The target is a vitellogenin domain-containing protein from bacteria, and the chain used here may be just one domain of it.

Target sequence: MYNYISIQPYKIQQNQYIPCQLPQGNRNYTIVDKNKVDHFVSQKEAALPYLTDILIHSNNETQIVETLHIVNSMLDNGVKGIEKMYPVLSRFNNTTSPNIQTYLAGIYRKTQVPDAFGPLIKMLIQNSIRPQTSNFDPNEEIGGAILSYISDRFKNQPQK

Starting binder, 83 residues: DSLFEQFFELVDNAEARSARIYLYFKVIRALFDLYRDEGLSSAKRRILADRLERVIRAYIRSGGDDPDVLEEQLEVVRAERDA

Co-folded model of the target and the binder:
């Protein structure tokens, strides 16, 4: 029955969307001191009010990116309650900063807050009509988050 | 399901054809990956087949590459849905 399904479109590569020109080097860089990240991860949920206060008041991109990186690392280490930060995180949904977009998409991917899905799609579409201004393409992370929303809800339904 | 409808509503209205093609193609790949899961129930396989048909049609309508290959794969998916 399933022999016909073995033919897959993986050989079909869509190259009409051209990402910005770098991709490999900058996708894995670390902006924040590992000891600082480990400190906040060890504080767990107790750190969230402090980090939330930074995200509410800061206009410094470096500080915002550092904070979003820390939040991403806390999610990776199982810290709970971060989905409740969405009202504060949503302040950044219209940013044009590639670094903020990348870390924000990571947070949305991991928390799966439903209200973030539309903003993710809008963010990707807007980036596609703007000139690239960085050595990396935030649409890789944003696209991954969008697909995670679509796939994870389907996978998490009970099997018959 | 409401997410899938929201996806289409936002993407189908995007001005940039290249953004539409990019997103549809990535979704096509993700849906086929899910479709290939050997543990997939008949009900879930039917849902994926319906979603695949819809996204493939939108991709082709937007001018995506290799429409003949995708039509062939869609025919296989349809045949399995109807069996």
């Amino acid at each position: 029955m399933y022999n016909y399904i073995s033919i897959q479109p993986y050989k079909i590569q869509q190259n009409q969307y051209i990402p910005c020109q770098l991709p490999q080097g900058n996708r894995n860089y670390t902006i924040v001191d590992k000891n600082k990240v480990d400190h906040f991860v060890s504080q767990k949920e107790a750190a969230l009010p402090y980090l939330t206060d930074i995200l509410i008041h800061s206009n410094n991109e470096t500080q915002i990116v550092e904070t979003l990186h820390i939040v991403n690392s806390m999610l990776d280490n199982g810290v709970k309650g971060i989905e409740k930060m969405y009202p504060v995180l949503s302040r950044f949904n219209n940013t044009t900063s590639p670094n903020i977009q990348t870390y924000l998409a990571g947070i949305y991917r991991k928390t799966q807050v439903p209200d973030a899905f539309g903003p993710l799609i809008k963010m990707l579409i807007q980036n596609s009509i703007r000139p690239q201004t960085s050595n990396f393409d935030p649409n890789e992370e944003i696209g991954g988050a969008i697909l995670s929303y679509i796939s994870d809800r389907f996978k998490n339904q009970p099997q018959k | 399901d409401s997410l899938f409808e929201q996806f289409f509503e936002l993407v189908d209205n995007a001005e940039a054809r290249s953004a539409r093609i990019y997103l549809y193609f990535k979704v096509i790949r993700a849906l086929f990956d899910l479709y290939r899961d050997e543990g997939l129930s008949s009900a879930k396989r039917r849902i994926l087949a319906d979603r695949l048909e819809r996204v493939i049609r939108a991709y082709i309508r937007s001018g995506g590459d290799d429409p003949d290959v995708l039509e062939e794969q869609l025919e296989v998916v349809r045949a399995e849905r109807d069996a």

Everything below, structures and binding outcomes alike, is computed; nothing has been measured.

Quick question to begin: after the L3F + I21F + Y35F mutations, does binding to the target go down? The incumbent, meaning the best design so far, is still the starting binder. Its L3, on helix 1, sits against the target's F117, Y149 and R153. I21 and Y35, on helix 2, have no steady target contact.

Prediction: no, it stays about level, and the incumbent is kept. F3 holds all three contacts and adds P114, while F35 reaches the target's Y4. One nonpolar side chain replaces another at position 3, which probably explains the small effect.

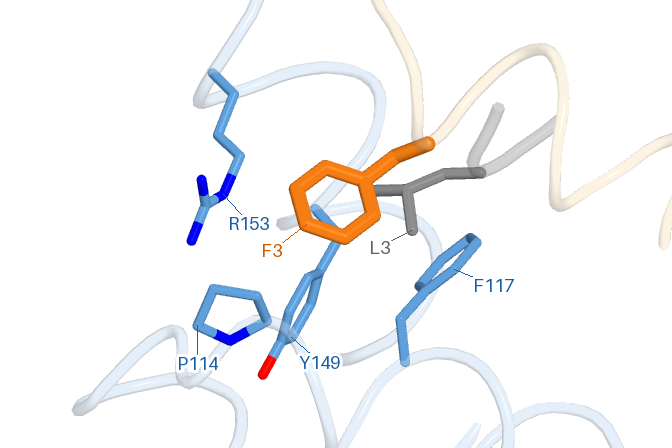
Close-up of L3F, with the old side chain in gray, the new one in orange and the target's P114, F117, Y149 and R153 in blue. In every panel, a dashed line is a polar contact in that particular model; the description keeps to bonds found in a majority of the models.

Does the Y59K + V69S variant bind the target less well than the incumbent? Y59 is on helix 3 and V69 on helix 4, and neither has a steady contact with the target.

Prediction: yes, less well, so the incumbent stays. The new residues don't touch the target either, and the pose shifts enough for the binder's V27 to meet L147. The contacts don't explain the loss. Perhaps the more polar side chains disturb the binder's own packing.

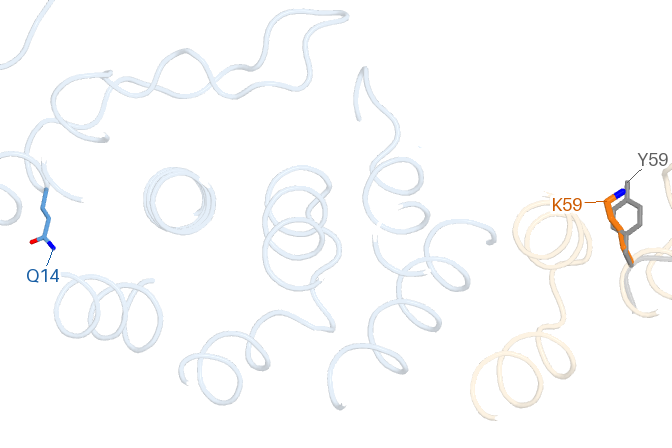
Close-up of Y59K, with the target's Q14 drawn.

Is A16P + A19T + L31F likely to strengthen binding? A16, in the loop before helix 2, only grazes the target's I129. A19, early in helix 2, only grazes S128. L31, further along that helix, has no steady target contact.

Prediction: yes, likely, and this variant becomes the incumbent. T19 now forms a hydrogen bond with S128, F31 rests against I150, and P16 makes light contact with S128 and I129. Elsewhere, R51 gains F154 while Y22 loses L124. A polar partner for S128 and a larger nonpolar group beside I150 both make chemical sense, but the trial can't separate the three mutations.

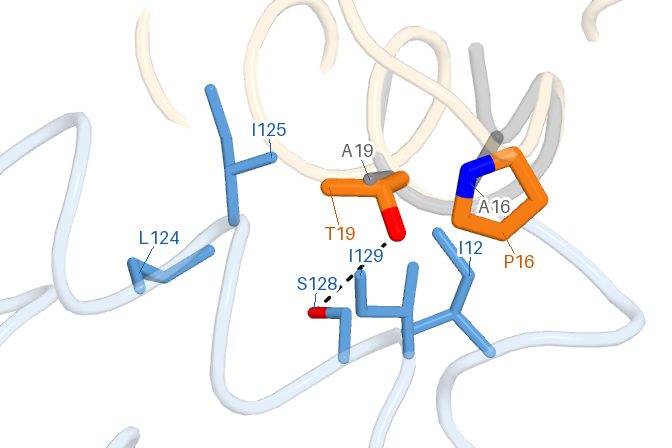
Close-up of A16P and A19T, the old binder laid onto the new pose, with the target's I12, L124, I125, S128 and I129.

Is binding to the target enhanced by the F7W + I47M + R51N variant? F7, on helix 1, sits among the target's F117, I121 and I150. I47 and R51, both on helix 3, lie against F154.

Prediction: no, it is strongly diminished, and the incumbent stays. The modelled complex is too uncertain to read new contacts from. Tryptophan may simply be too large for the space F7 fills, though either helix 3 mutation could share the blame.

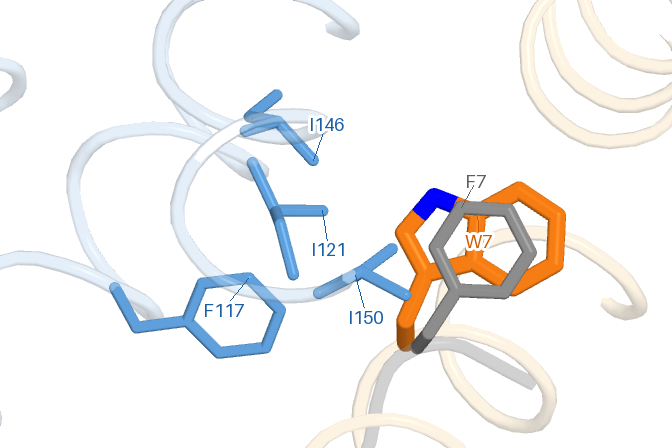
Close-up of F7W, with the target's F117, I121, I146 and I150.

Another one: after F7Y + L10I, is binding going down? Both residues are on helix 1. F7 touches F117, I121 and I150 of the target, and L10 touches G118, I121 and K122.

Prediction: yes, a long way down, so the incumbent is kept. Y7 keeps its contacts and even adds I146, while I10 is left with I121 alone. Tyrosine brings a polar hydroxyl into nonpolar surroundings, and isoleucine has a different shape from leucine. Either could be the cause.

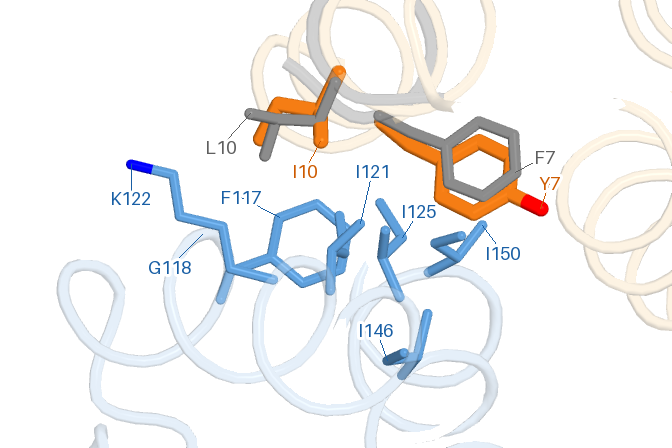
Close-up of F7Y and L10I, with the target's F117, G118, I121, K122, I125, I146 and I150.

Does the L3I + I47Q variant bind the target less well than the incumbent? L3 rests on F117, Y149 and R153 of the target, and I47 on F154.

Prediction: no, it binds better, and it becomes the new incumbent. I3 keeps its three contacts and gains I150, which V27 now reaches too. Q47 still covers F154. Some contacts go: L10 loses K122, and K44 loses a hydrogen bond to the backbone of K155. Isoleucine is a good nonpolar match for this patch, but the gain can't be assigned to one mutation.

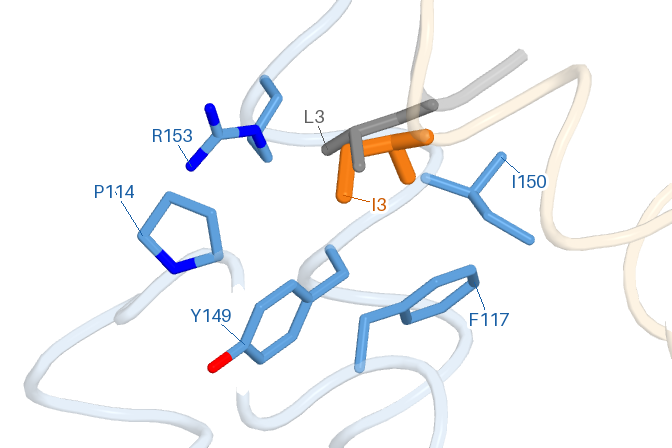
Close-up of L3I, with the target's P114, F117, Y149, I150 and R153.

Is L10F + F31R likely to strengthen binding? In the incumbent, L10 sits on the target's G118 and I121, and F31 on I150.

Prediction: no, it probably weakens it severely, and the incumbent stays. No reliable set of new contacts emerges. A bulkier ring at position 10 and a positive charge next to I150 are both plausible problems, and they arrive together.

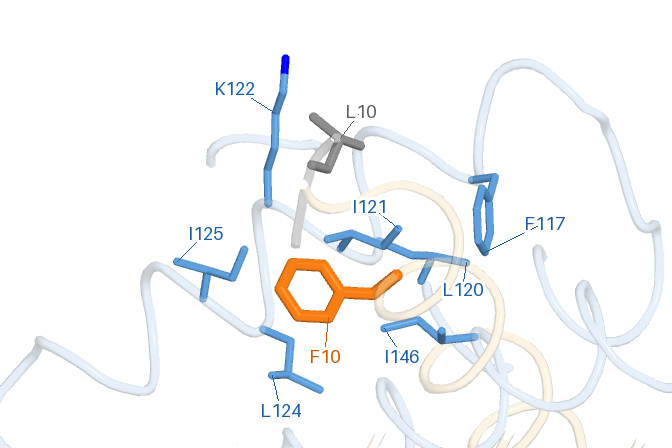
Close-up of L10F, the variant laid onto the earlier design's pose, with the target's F117, L120, I121, K122, L124, I125 and I146.

Is binding to the target enhanced by the A43E + Q47K + V77I variant? A43, on helix 3, just brushes Q159 of the target. Q47 covers F154, and V77, on helix 4, touches nothing on the target.

Prediction: no, diminished, so the incumbent stays. E43 loses the light touch on Q159, K47 stays on F154, and I77 remains out of contact. K44 trades its hydrogen bond to the backbone of F154 for one to the backbone of K155. These small changes don't clearly account for the loss.

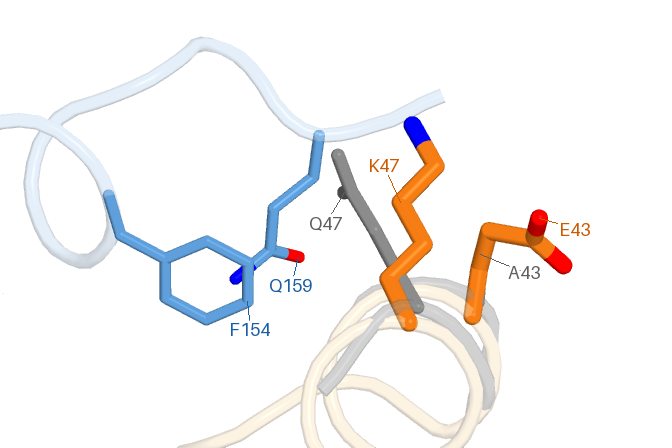
Close-up of A43E and Q47K, with the target's F154 and Q159.

And after R51Q + Y59L + D65G, is the binding going down? R51 lies on the target's F154. Y59, also on helix 3, and D65, in the loop before helix 4, have no steady target contact.

Prediction: yes, far down, and the incumbent is kept. Q51 leaves F154, L59 only grazes I12, and G65 touches nothing. The pose moves: I3 loses Y149 and F7 loses I146, while F4, F25 and I28 pick up F154, Q13 and I12 respectively. The new contacts apparently don't make up for the weakened helix 1 packing, whichever mutation causes it.

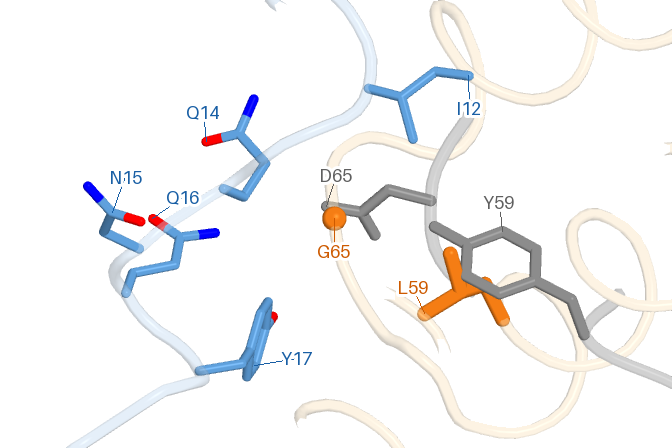
Close-up of Y59L and D65G, with the target's I12, Q14, N15, Q16 and Y17.

Does the I3V + A14S + R29H variant bind the target less well than the incumbent? I3 touches F117, Y149, I150 and R153 of the target. A14, in the loop after helix 1, sits on I125, and R29, on helix 2, on I5.

Prediction: no, about as well, so the incumbent stays. V3 keeps all four contacts and S14 keeps I125, but H29 gives up I5 for a faint touch on Q16. Valine resembles isoleucine and serine is still small, which fits a level result.

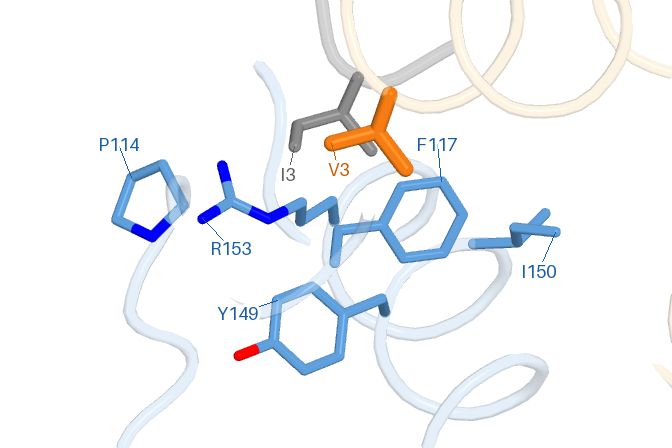
Close-up of I3V, with the target's P114, F117, Y149, I150 and R153.

Is I3E + F7L + Q47E likely to strengthen binding? I3 and F7 share the target's F117 and I150; I3 also touches Y149 and R153, and F7 also touches I146. Q47 sits on F154.

Prediction: no, it probably weakens it badly, and the incumbent stays. The new pose is too unsure to give contacts. A negative charge at position 3 would sit among mostly nonpolar neighbors, a likely cost, but the other two mutations may matter as well.

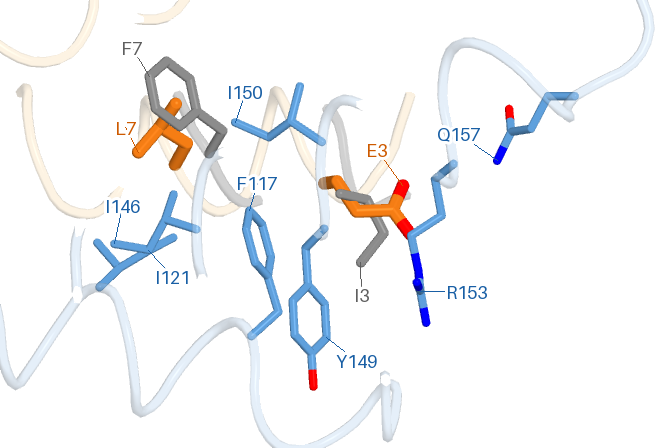
Close-up of I3E and F7L, with the target's F117, I121, I146, Y149, I150, R153 and Q157.

Is binding to the target enhanced by the L10I + V27A variant? L10 touches the target's G118 and I121. V27, on helix 2, touches L147 and I150.

Prediction: no, heavily diminished, so the incumbent stays. I10 keeps both contacts, but A27 loses I150 and barely meets L147. Alanine is probably too small to fill valine's place, though L10I can't be cleared.

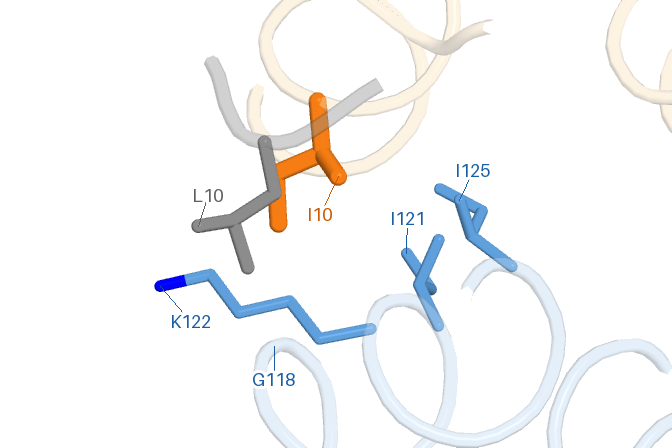
Close-up of L10I, with the target's G118, I121, K122 and I125.

What about L34M + D66N: does binding go down after these? L34, on helix 2, sits on S151 and K155 of the target. D66, in the loop before helix 4, has no steady target contact.

Prediction: no, it stays about level, and the incumbent is kept. M34 holds both contacts and adds F154, while N66 stays clear of the target. Methionine is nonpolar and close to leucine in size, so an easy swap is plausible.

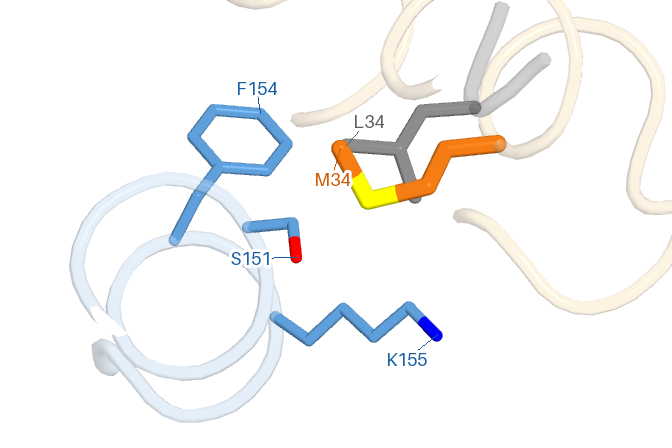
Close-up of L34M, with the target's S151, F154 and K155.

Does the I3M + F31D variant bind the target less well than the incumbent? I3 packs among F117, Y149, I150 and R153 of the target, and F31 covers I150.

Prediction: yes, less well, and the incumbent stays. M3 loses I150 and D31 scarcely touches it, although F4 moves onto that residue. Putting a charged group beside nonpolar I150 is a likely cost, but M3 may contribute.

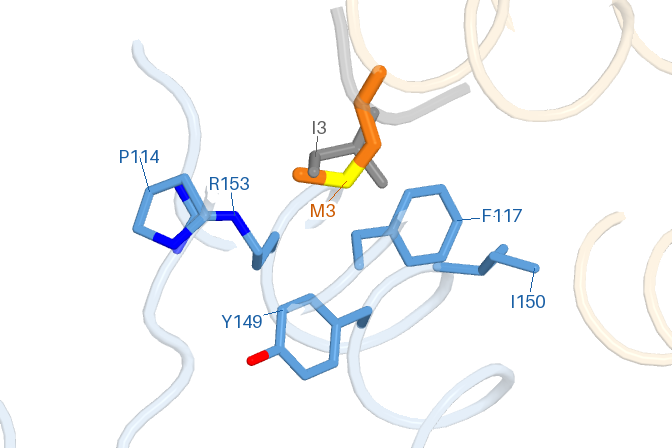
Close-up of I3M, with the target's P114, F117, Y149, I150 and R153.

Is A14L + S18T + A30G likely to strengthen binding? A14 sits on the target's I125. S18 and A30, both on helix 2, have no steady target contact.

Prediction: no, it probably weakens it greatly, so the incumbent stays. L14 keeps I125, T18 touches nothing, and G30 grazes L147. The pose shifts, F7 loses I146, and K26 gains G143. Leucine's extra bulk, or glycine's flexibility within a helix, could be responsible.

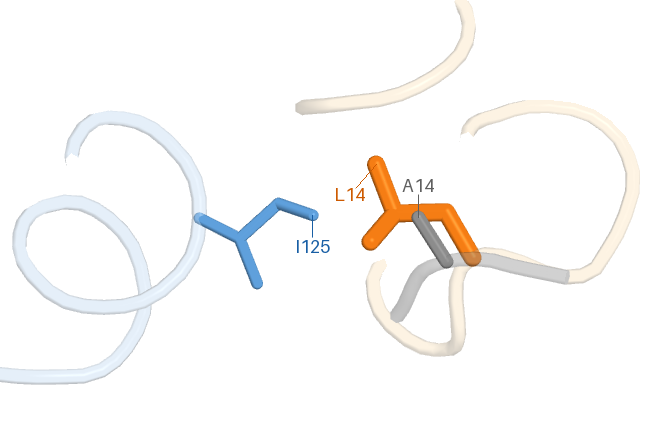
Close-up of A14L, the old binder laid onto the new pose, with the target's I125.

Is binding to the target enhanced by the A14Q + L48E + R51M variant? A14 sits on the target's I125, while L48 and R51, on helix 3, both lie against F154.

Prediction: no, sharply diminished, and the incumbent stays. The new contacts can't be read with confidence. Replacing nonpolar L48 with a charged residue beside F154 is a plausible cost, not an isolated one.

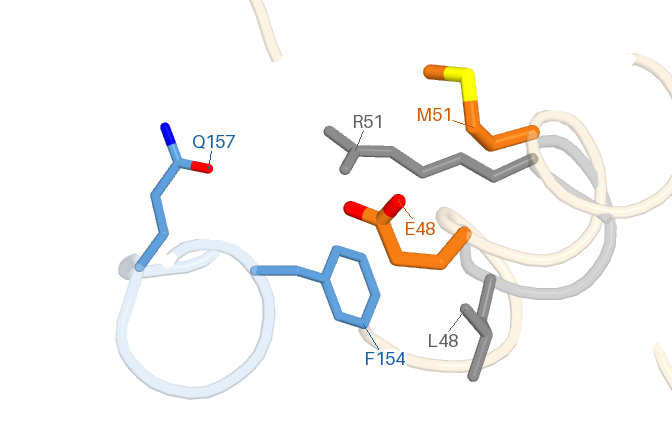
Close-up of L48E and R51M, the variant laid onto the earlier design's pose, with the target's F154 and Q157.

After F25Y + L34A + G64K, is the binding going down? F25, on helix 2, touches the target's I12, and L34 touches S151 and K155. G64, in the loop before helix 4, touches nothing on the target.

Prediction: yes, far down, so the incumbent is kept. None of the three new residues has a steady target contact. Alanine is probably too short to replace leucine, and the lost contact with I12 may add to the damage.

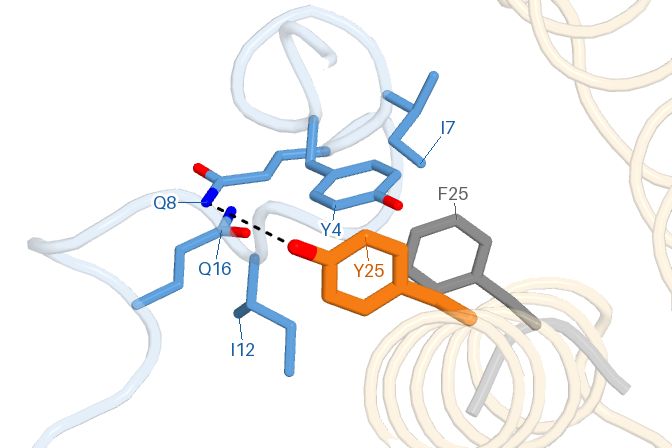
Close-up of F25Y, with the target's Y4, I7, Q8, I12 and Q16.

Does the I3M + F7I + I21L variant bind the target less well than the incumbent? I3 and F7 hold the target's F117 and I150 between them, with Y149, R153 and I146 alongside. I21 has no steady target contact.

Prediction: yes, far less well, and the incumbent stays. The modelled pose is too uncertain to show what replaces those contacts. Losing the aromatic ring at position 7 is a reasonable suspect, but only one of three.

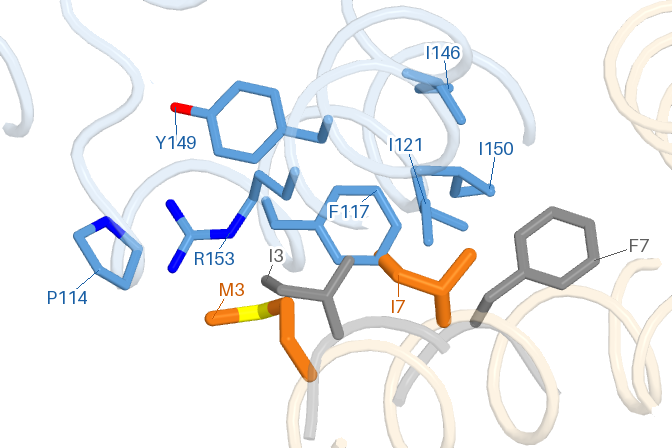
Close-up of I3M and F7I, the variant laid onto the earlier design's pose, with the target's P114, F117, I121, I146, Y149, I150 and R153.

The best design overall is therefore the starting binder with L3I + A16P + A19T + L31F + I47Q, predicted to bind better than the start.

Final binder: DSIFEQFFELVDNAEPRSTRIYLYFKVIRAFFDLYRDEGLSSAKRRQLADRLERVIRAYIRSGGDDPDVLEEQLEVVRAERDA

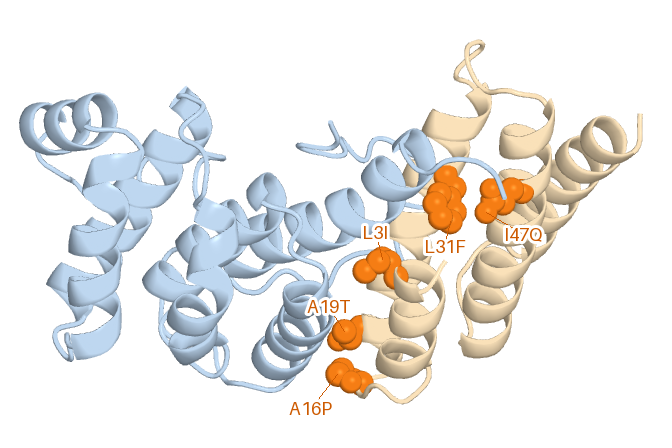
The whole final complex, with the target in pale blue, the binder in pale orange and the side chains that differ from the start as orange spheres.

So what does this target want from a binder? The predictions favor a nonpolar face on helix 1, set against F117, I121, I146 and I150 of the target. Position 3 suits isoleucine, and valine looks equivalent; methionine and glutamate appear only in weaker variants. Position 7 is best left as phenylalanine, since W, Y, L and I all appear in much weaker variants. Position 10 is best left as leucine, as both I and F do badly. None of those losses at 7 or 10 was tested alone, so the individual blame stays open.

In the loop after helix 1, a small residue at position 14 is the safer choice beside I125: alanine and serine look fine, while leucine and glutamine come with large losses. On helix 2, threonine at 19 can hydrogen bond with S128, phenylalanine at 31 covers I150, and leucine or methionine at 34 reaches S151 and K155. Valine at 27 is worth keeping, and charge at 31 is best avoided, again with the doubt that comes from combined mutations.

Helix 3 has to cover F154. The predictions favor keeping L48, R51 and K44, whose side chain hydrogen bonds to the backbone of F154 and Q157, with an uncharged glutamine at 47. Finally, residues off the interface aren't free to change: the variants altering Y59 are all predicted to bind less well, though it makes no steady contact with the target.